Interviewer: The most distinctive residue of this site is a glutamate on an exposed loop, just after an aspartate. Together they put negative charge at the edge of an otherwise greasy surface. The target is a trafficking protein particle complex subunit from Streblomastix strix, and the binder is an antibody Fv. Everything here is computed, not measured: structures and rankings alike are a model's predictions of binding.
Target: MVGLSSLWIISSSGSLIYKKDFGKVPPLSETDVLIIGSIFFSQHIISKRWSPVPNSTSGFETIETDEFRVQCLLTPTDITFFIVADLDAKNLQLILQKVYEHYSDYVNKNPFYIPGQPIKCPMFDQKIALLQ
Starting design, heavy chain then light chain: VH: EVQLQESGPSLVKPSQTLSLTCSVTGDSVTRSIQSWIRKFPGNKLEYMGYIFSKEFLNYHPSLKSRISITRDTSKNQYYLQLNSVTTEDTATYYCASSGIEVWGAGTTVTVSS VL: DIVLTQSPATLSVTPGDSVSLSCRASQSVRNMLHWYQQKSHESPRLLIKYATELVSGIPSRFSGSGSGTDFTLSINSVETEDFGMYFCQQLGSPNLTFGGGTKLEIK

Backbone model:
Amino acid sequence: MVGLSSLWIISSSGSLIYKKDFGKVPPLSETDVLIIGSIFFSQHIISKRWSPVPNSTSGFETIETDEFRVQCLLTPTDITFFIVADLDAKNLQLILQKVYEHYSDYVNKNPFYIPGQPIKCPMFDQKIALLQ
Amino acid sequence: EVQLQESGPSLVKPSQTLSLTCSVTGDSVTRSIQSWIRKFPGNKLEYMGYIFSKEFLNYHPSLKSRISITRDTSKNQYYLQLNSVTTEDTATYYCASSGIEVWGAGTTVTVSS
Amino acid sequence: DIVLTQSPATLSVTPGDSVSLSCRASQSVRNMLHWYQQKSHESPRLLIKYATELVSGIPSRFSGSGSGTDFTLSINSVETEDFGMYFCQQLGSPNLTFGGGTKLEIK
Repeated sequence: MVGLSSLWIISSSGSLIYKKDFGKVPPLSETDVLIIGSIFFSQHIISKRWSPVPNSTSGFETIETDEFRVQCLLTPTDITFFIVADLDAKNLQLILQKVYEHYSDYVNKNPFYIPGQPIKCPMFDQKIALLQ
Repeated sequence: EVQLQESGPSLVKPSQTLSLTCSVTGDSVTRSIQSWIRKFPGNKLEYMGYIFSKEFLNYHPSLKSRISITRDTSKNQYYLQLNSVTTEDTATYYCASSGIEVWGAGTTVTVSS
Repeated sequence: DIVLTQSPATLSVTPGDSVSLSCRASQSVRNMLHWYQQKSHESPRLLIKYATELVSGIPSRFSGSGSGTDFTLSINSVETEDFGMYFCQQLGSPNLTFGGGTKLEIK
């Protein structure tokens, strides 16, 4: 088990559009997540070009606290993926790449999905539930 | 529920260091961003800075040379240290957590001779 | 730093009036703007988060609107308990900043 606590997806407008609680350590507050995302956005956009393929480390950032690890991914369309996990969790970057692929396949390509709105895609929910 | 309480001196002399403590109950200081904010006479608010981890913190640029925010996870407390205070540092000081959604009661600090 | 300009500085009204308070940012903060109320001798209280989201337990007479650089807090039918200071606060950059405040007072 990879020890996931929560997954958060933040739209380009700054709205929370997805939250998944994996039932472990209580997640950060929404405002904490958004502050961390804003810091990450400011630092990363200034310095680097984003890439969804691991030919560079652009778009990824890892933050550790005393209790948990936070992995962030900022996409070229300014959507932020944010996963909270155990300190000993591994492969969070690969897990977030998989999440982004599922987002692309089941949310972004859904003709009925309106960008910026909460994600209500059952297939996406199923794929995210399998990450555990 | 999260509760925060500031403590420290109410009077500090110019050029001294102001030291304040925020005691947190109802959650761990390691699980959220912990902030210091102050309100000047005249009702102006200033966000002084925050700490999330030893390596993830930020200070207001105007305070950067004289501010320090630290924490003690075993006591569930975090601290403000402001060096070389002047009368312009007279304010009510608040601690806040959960991304500044939850505020302490505030403590008024006067800097005067 | 992102500067938040609130207007008016003071707004004198009679209970029952409806009012709008303005907050303008020096650059876009998207929807990353909060509104606070602070009554005398109290800590600030969060009213609206992310420009438009009413906080649980806050009366529905409060509402927020706007995005980008122009934001409005509206109070429909002001009550006597609403008098006090109102601040906007942005989270669109790492250096969080507050507006100068609007004082809502009885006419």
What does the starting design do with that glutamate?

Designer: Numbering runs sequentially along each chain, and the glutamate is the target's Glu67. In the model, heavy-chain Arg31 forms a salt bridge with it, while heavy-chain Arg71 pairs with the target's Asp66. The centre is hydrophobic: heavy-chain Ile33, Tyr50, Phe52 and Phe56, with light-chain Met32 and Leu91, cover a target helix carrying Leu34, Ile35, Ile36 and Ile39. At the far side, light-chain Arg30 and Asn31 reach a small polar loop, Ser12 to Ser15.

Interviewer: Thinking about heavy-chain Y50E for the binder. Worth it?

Designer: Tyr50 sits in CDR-H2 and rests its ring against the target's Ile39. Probably not worth it; binding is predicted to fall, so the working design stays as it is. The model doesn't settle on a reliable position for Glu50, so its contacts are unknown. A likely reason is that a charged side chain is a poor replacement for an aromatic ring beside isoleucine.

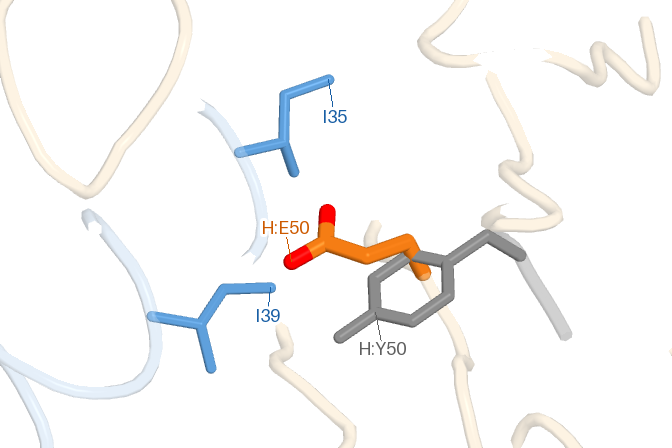
Heavy-chain Y50E near the target's Ile35 and Ile39, with the old side chain in gray, the new one in orange and the target's residues in blue. Throughout, dashed lines are the polar contacts of just the one model drawn; a bond that most other predictions lack is treated as absent in the text.

Interviewer: How should the heavy-chain S53P candidate be ranked against the working design?

Designer: Ser53, also in CDR-H2, only grazes the target's Glu64 and Thr65. The candidate is predicted to rank below the working design, which is kept. Pro53 has no trustworthy placement either, so the contacts can't explain the drop. One possibility is that proline lacks the hydroxyl that serine can offer to polar surroundings.

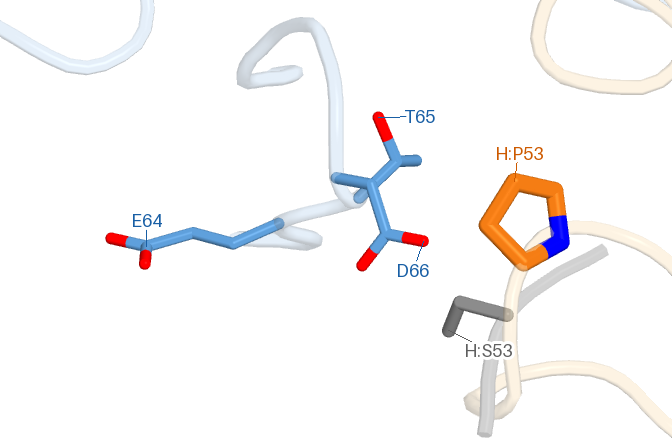
Heavy-chain S53P beside the target's Glu64, Thr65 and Asp66.

Interviewer: Is binding impaired by heavy-chain E55K?

Designer: Glu55 is in the same loop but has no lasting contact with the target. Not impaired: binding is predicted to improve, and Lys55 joins the working design. The lysine makes no steady contact either, so the contacts don't account for the gain. Charge may: a positive side chain should suit a target surface that includes Glu64, Asp66 and Glu67 better than a negative one.

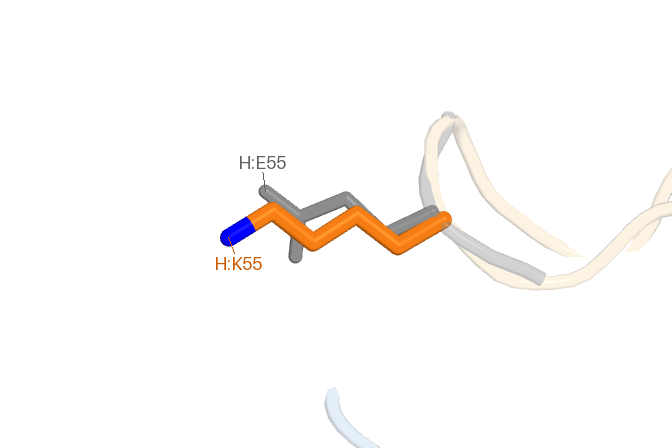
Heavy-chain E55K, with no target residue close enough to be drawn.

Interviewer: Tag the light-chain R30Y + S93T candidate: better, worse or tie?

Designer: Arg30, in CDR-L1, hydrogen-bonds through its side chain to the backbone of the target's Ser12 and lies against Ser13. Ser93, in CDR-L3, just brushes Ser38. The predicted tag is worse, and neither mutation is kept. The model places neither new side chain with confidence. Losing the arginine's long, charged side chain may matter, but the two mutations come together and can't be judged separately.

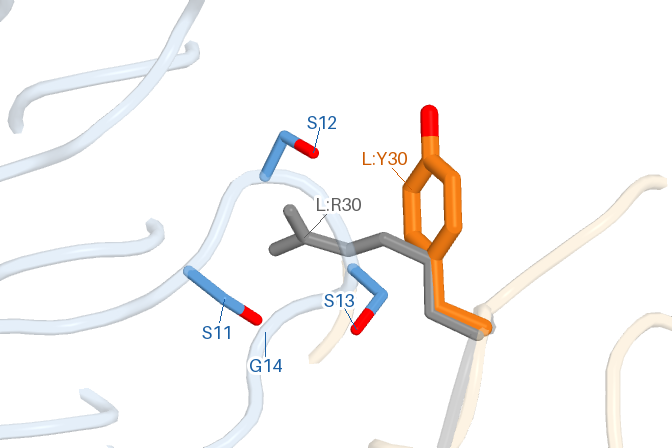
Light-chain R30Y near the target's Ser11, Ser12, Ser13 and Gly14.

Interviewer: Thinking about light-chain N31R. Worth it?

Designer: Asn31 is next door in CDR-L1. It sits against the target's Gly14 and hydrogen-bonds to Ser15. Probably yes; a gain in binding is predicted, and Arg31 enters the working design. It keeps the hydrogen bond to Ser15 and now rests on Ser13. The longer side chain plausibly covers more of this polar loop while staying polar itself.

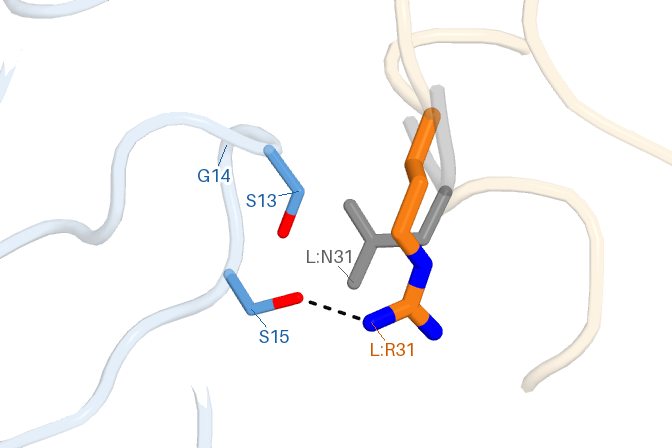
Light-chain N31R beside the target's Ser13, Gly14 and Ser15.

Interviewer: Back to the heavy chain and the glutamate. How does R31S rank against the working design?

Designer: Heavy-chain Arg31, in CDR-H1, holds the salt bridge with the target's Glu67 and also leans on Pro26. The candidate is predicted to rank below the working design, so the arginine stays. Ser31 touches Pro27 but can't form the salt bridge. Light-chain Gly92 gains a backbone hydrogen bond to the target's Ser38, while light-chain Met32 loses its packing there. The lost charge pairing is the likeliest reason.

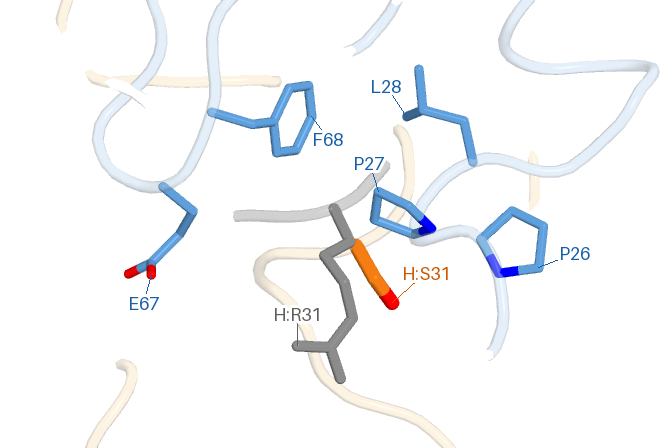
Heavy-chain R31S near the target's Pro26, Pro27, Leu28, Glu67 and Phe68.

Interviewer: Is binding impaired by heavy-chain K55R + light-chain R31N?

Designer: Lys55 has no steady contact with the target; light-chain Arg31 touches Ser13 and hydrogen-bonds to Ser15. Yes, impaired, according to the prediction, and both mutations are dropped. Arg55 still finds no lasting contact. Asn31 merely skims Ser13, Gly14 and Ser15, although light-chain Pro94 now packs against the target's Ser42. The shorter asparagine's weaker hold may contribute, but the pairing leaves each mutation's share open.

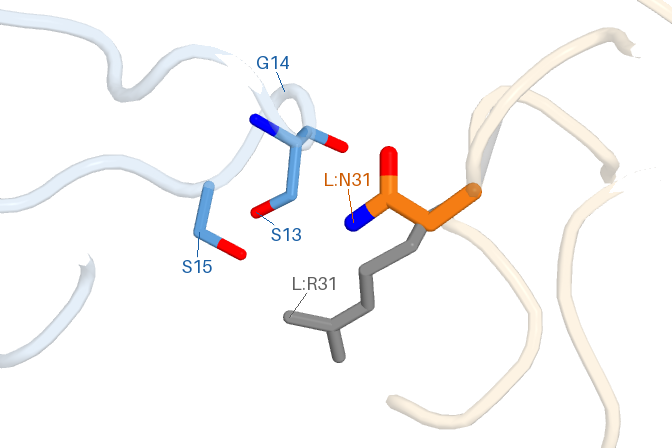
Light-chain R31N beside the target's Ser13, Gly14 and Ser15.

Interviewer: Tag light-chain R31P on its own: better, worse or tie?

Designer: The arginine at stake is the one touching the target's Ser13 and hydrogen-bonding to Ser15. Worse, by prediction, and the working design keeps Arg31. Pro31 rests on Ser13 and Gly14 but loses the hydrogen bond. Elsewhere, light-chain Tyr50 gains contact with the target's Glu30 and Pro94 with Ser42, while Met32 gives up Ser38. Proline's lack of a polar side chain probably counts against it here.

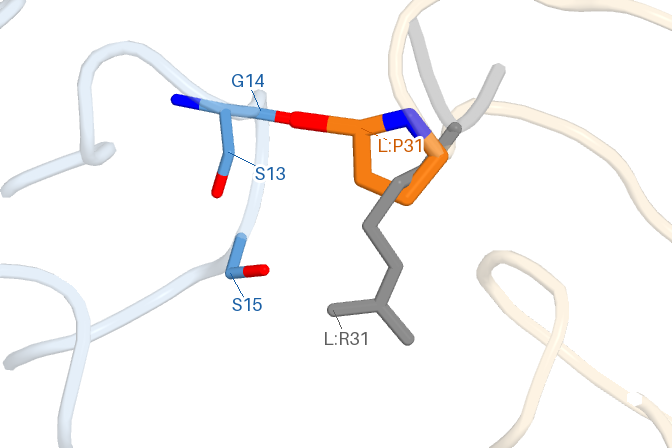
Light-chain R31P beside the target's Ser13, Gly14 and Ser15.

Interviewer: Thinking about light-chain G92A, a very small change. Worth it?

Designer: Gly92 lies in CDR-L3, just skimming the target's Ser38 and Ser42. Probably not; binding is predicted to fall, and glycine remains. Ala92 skims the same two residues, so the contacts don't explain the result. Perhaps even a methyl group is too much bulk here, but that is a guess.

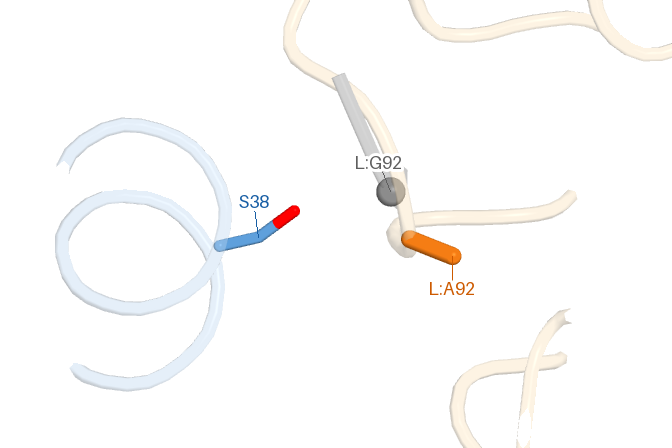
Light-chain G92A near the target's Ser38.

Interviewer: And light-chain G92N? How should it rank against the working design?

Designer: The starting point is the same glycine, skimming the target's Ser38 and Ser42. The prediction puts this candidate below the working design, so Gly92 stays. Asn92 gains no firm contact with either serine, and light-chain Met32 loses its packing on Ser38. Asparagine's polarity earns nothing visible, and its added size may be the problem.

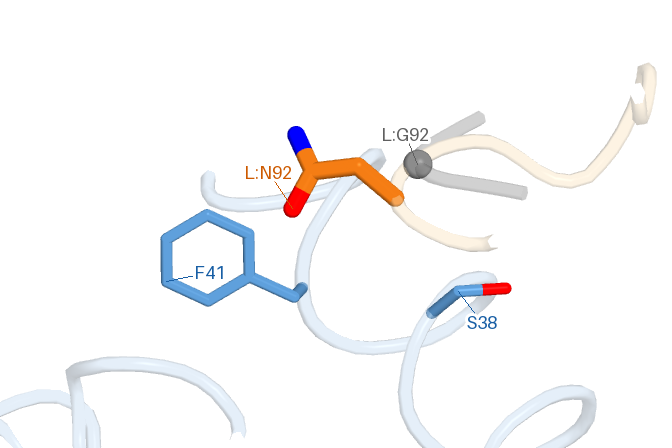
Light-chain G92N near the target's Ser38 and Phe41.

Interviewer: Is binding impaired by light-chain R31F + L91Y?

Designer: Arg31 has its contacts with the target's Ser13 and Ser15. Leu91, in CDR-L3, packs on Ile35 and makes a backbone hydrogen bond to Ser38. No, binding is predicted to hold about level; with no clear gain, the working design is unchanged. Phe31 only skims Ser13 and Ser15, whereas Tyr91 covers Leu34 and Ile35 and keeps the backbone bond. Other contacts shift both ways: light-chain Lys49 gains a salt bridge with the target's Glu30, but Met32 loses Leu34. Gains and losses may offset each other, and the two mutations can't be separated.

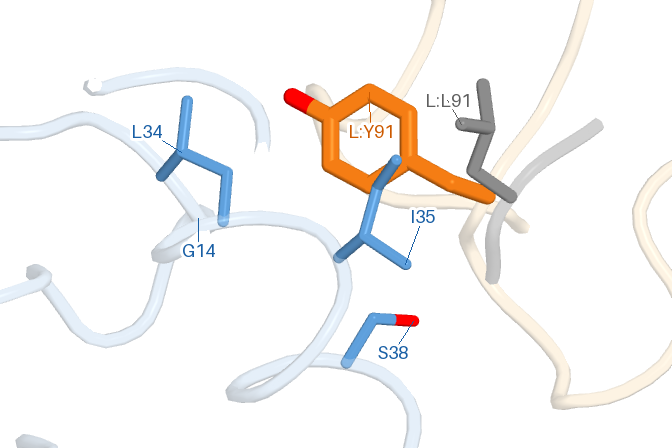
Light-chain L91Y near the target's Gly14, Leu34, Ile35 and Ser38.

Interviewer: Tag heavy-chain I33M + light-chain S93D: better, worse or tie?

Designer: Ile33, in CDR-H1, makes a backbone hydrogen bond to the target's Asp32 and packs on Asp32, Ile35 and Ile36. Light-chain Ser93 skims Ser38, Ile39 and Ser42. The predicted tag is worse, and neither mutation is kept. Met33 retains only Ile35, and Asp93 finds no firm contact. Heavy-chain Ser53 does pick up a hydrogen bond to the backbone of Glu64, but heavy-chain Phe52 loses Ile63. The thinner contact at position 33 fits the drop, though Asp93 may share the blame.

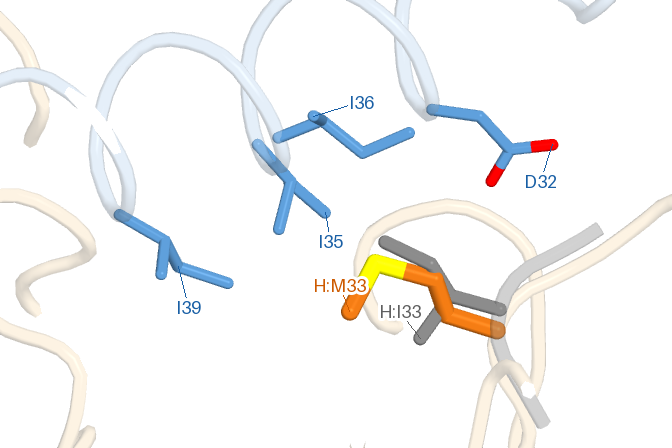
Heavy-chain I33M near the target's Asp32, Ile35, Ile36 and Ile39.

Interviewer: Thinking about light-chain M32F. Worth it?

Designer: Met32, in CDR-L1, packs on the target's Leu34 and Ser38. Probably yes; binding is predicted to improve, and Phe32 is carried forward. It holds both contacts and adds Gly14. Light-chain Arg31 now packs on Gly14 and hydrogen-bonds to its backbone, and heavy-chain Ser53 bonds to the backbone of Glu64. A broad aromatic ring plausibly suits this mostly hydrophobic spot.

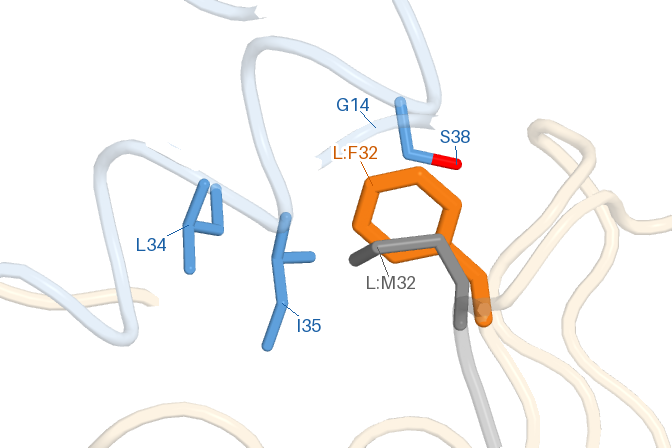
Light-chain M32F near the target's Gly14, Leu34, Ile35 and Ser38.

Interviewer: Now both arginines at position 31: heavy-chain R31I + light-chain R31L. Where does that candidate rank?

Designer: Heavy-chain Arg31 has its salt bridge with the target's Glu67 and packs on Pro27. Light-chain Arg31 covers Ser13, Gly14 and Ser15 and hydrogen-bonds to the backbone of Gly14. The candidate is predicted to rank far below the working design, which keeps both arginines. Ile31 lies against Glu67 and Phe68 without a charge to offer, Leu31 just skims Ser13 and Ser15, and heavy-chain Thr30 loses its packing on Glu67. Giving up two charged side chains in polar surroundings is the likely cause, in unknown proportions.

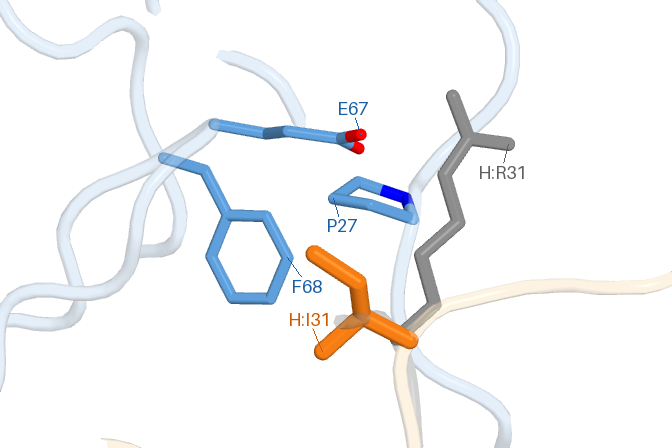
Heavy-chain R31I near the target's Pro27, Glu67 and Phe68.

Interviewer: Is binding impaired by heavy-chain S28L + light-chain L96F?

Designer: Ser28, in CDR-H1, grazes the target's Glu67, and Leu96, in CDR-L3, has no steady contact. Not at all; the prediction is stronger binding, and both mutations join the working design. Leu28 still only grazes Glu67, while Phe96 packs on Ile35 and Ile39. Heavy-chain Thr30 also gains Asp66. The new aromatic contact makes Phe96 the more visible contributor, but nothing isolates it from Leu28.

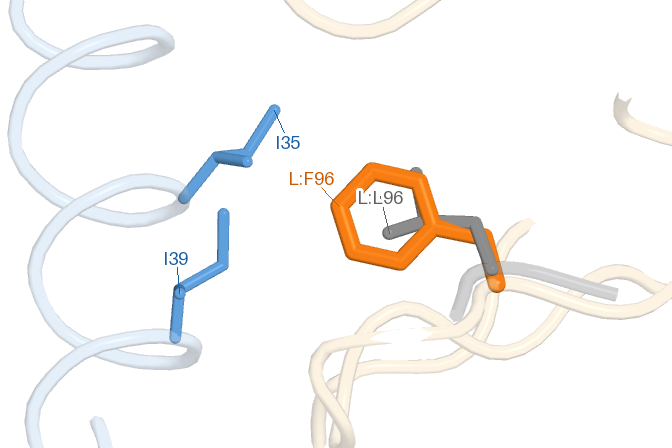
Light-chain L96F near the target's Ile35 and Ile39.

Interviewer: Tag heavy-chain S53Y: better, worse or tie?

Designer: Ser53 now hydrogen-bonds to the backbone of the target's Glu64 and packs on Thr65. Worse is the predicted tag, so serine stays. Tyr53 packs on Thr65 and Phe68 but loses the bond to Glu64. Nearby, heavy-chain Thr30 loses Asp66, and Ile33 loses both its backbone hydrogen bond to Asp32 and its packing on Ile36. The larger side chain may be crowding its neighbours.

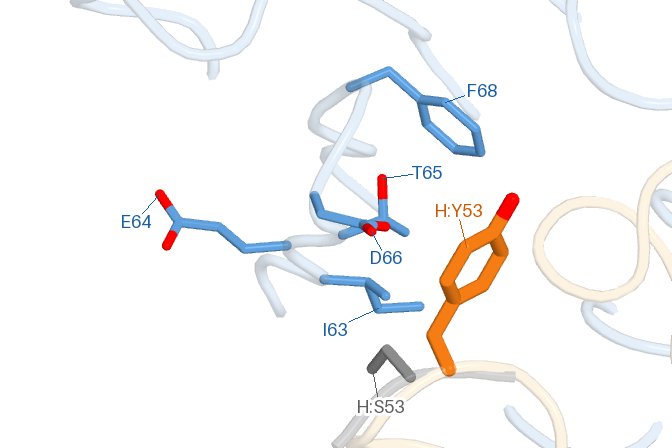
Heavy-chain S53Y near the target's Ile63, Glu64, Thr65, Asp66 and Phe68.

Interviewer: Thinking about heavy-chain Y50I + light-chain G92I. Worth it?

Designer: Tyr50 packs on the target's Ile39, and Gly92 skims Ser38 and Ser42. Probably not; a large fall in binding is predicted, and both mutations are rejected. Ile50 still reaches Ile39, and Ile92 gains a backbone hydrogen bond to Ser38. However, heavy-chain Ser53 loses its bond to Glu64, light-chain Arg30 loses Phe41 and light-chain Arg31 loses Ser13. Isoleucine lacks tyrosine's ring and is much bulkier than glycine, so either change could be responsible.

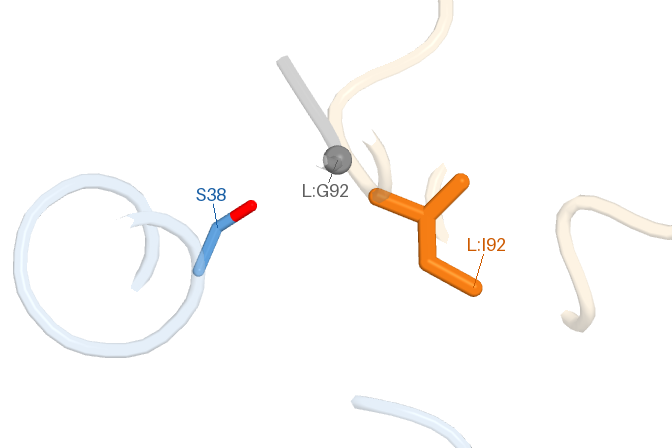
Light-chain G92I near the target's Ser38.

Interviewer: So where does the working design end up?

Designer: It carries heavy-chain S28L + E55K and light-chain N31R + M32F + L96F, and is the best of the set, predicted to bind far better than the start. Whether it really binds is unknown.
Final design, heavy chain then light chain: VH: EVQLQESGPSLVKPSQTLSLTCSVTGDLVTRSIQSWIRKFPGNKLEYMGYIFSKKFLNYHPSLKSRISITRDTSKNQYYLQLNSVTTEDTATYYCASSGIEVWGAGTTVTVSS VL: DIVLTQSPATLSVTPGDSVSLSCRASQSVRRFLHWYQQKSHESPRLLIKYATELVSGIPSRFSGSGSGTDFTLSINSVETEDFGMYFCQQLGSPNFTFGGGTKLEIK

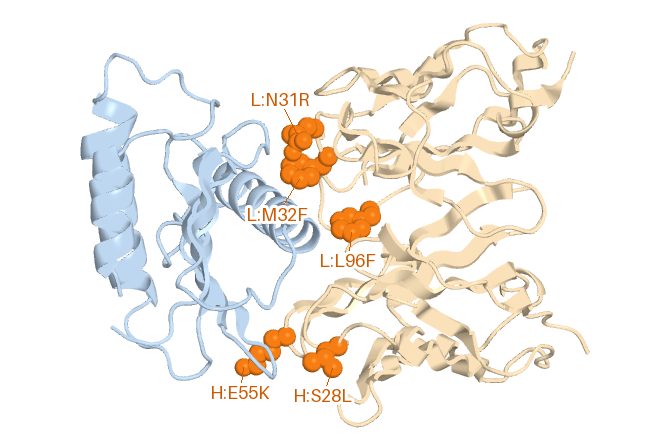
The whole final complex, with the target in pale blue, the binder in pale orange and the side chains that differ from the start as orange spheres.

Interviewer: What does this target want from a binder?

Designer: The predictions favor matching three surfaces. At the acidic edge, they favor arginine at heavy-chain 31, facing Glu67: serine alone is predicted to be worse, and isoleucine fares badly in a pair. Lysine is preferred to glutamate at heavy-chain 55, perhaps for its charge. Heavy-chain 53 favors a small serine over proline or tyrosine.

Over the helix, they favor hydrophobic and aromatic side chains: tyrosine at heavy-chain 50, with glutamate clearly disfavored, and phenylalanine at light-chain 32. Phenylalanine at light-chain 96 and isoleucine at heavy-chain 33 look suitable, but both were judged only in pairs. Light-chain 91 is unresolved, since tyrosine appears only in a level pair.

At the serine-rich loop, light-chain 31 favors arginine over asparagine or proline; phenylalanine there is untested alone. Arginine at light-chain 30 also seems worth keeping, on paired evidence. Finally, leave light-chain 92 as glycine: both alanine and asparagine are predicted to weaken binding. In short, the predictions favor positive charge by the acids, rings over the helix and long polar reach at the serines, and warn against negative charge at heavy-chain 50 or added bulk at light-chain 92.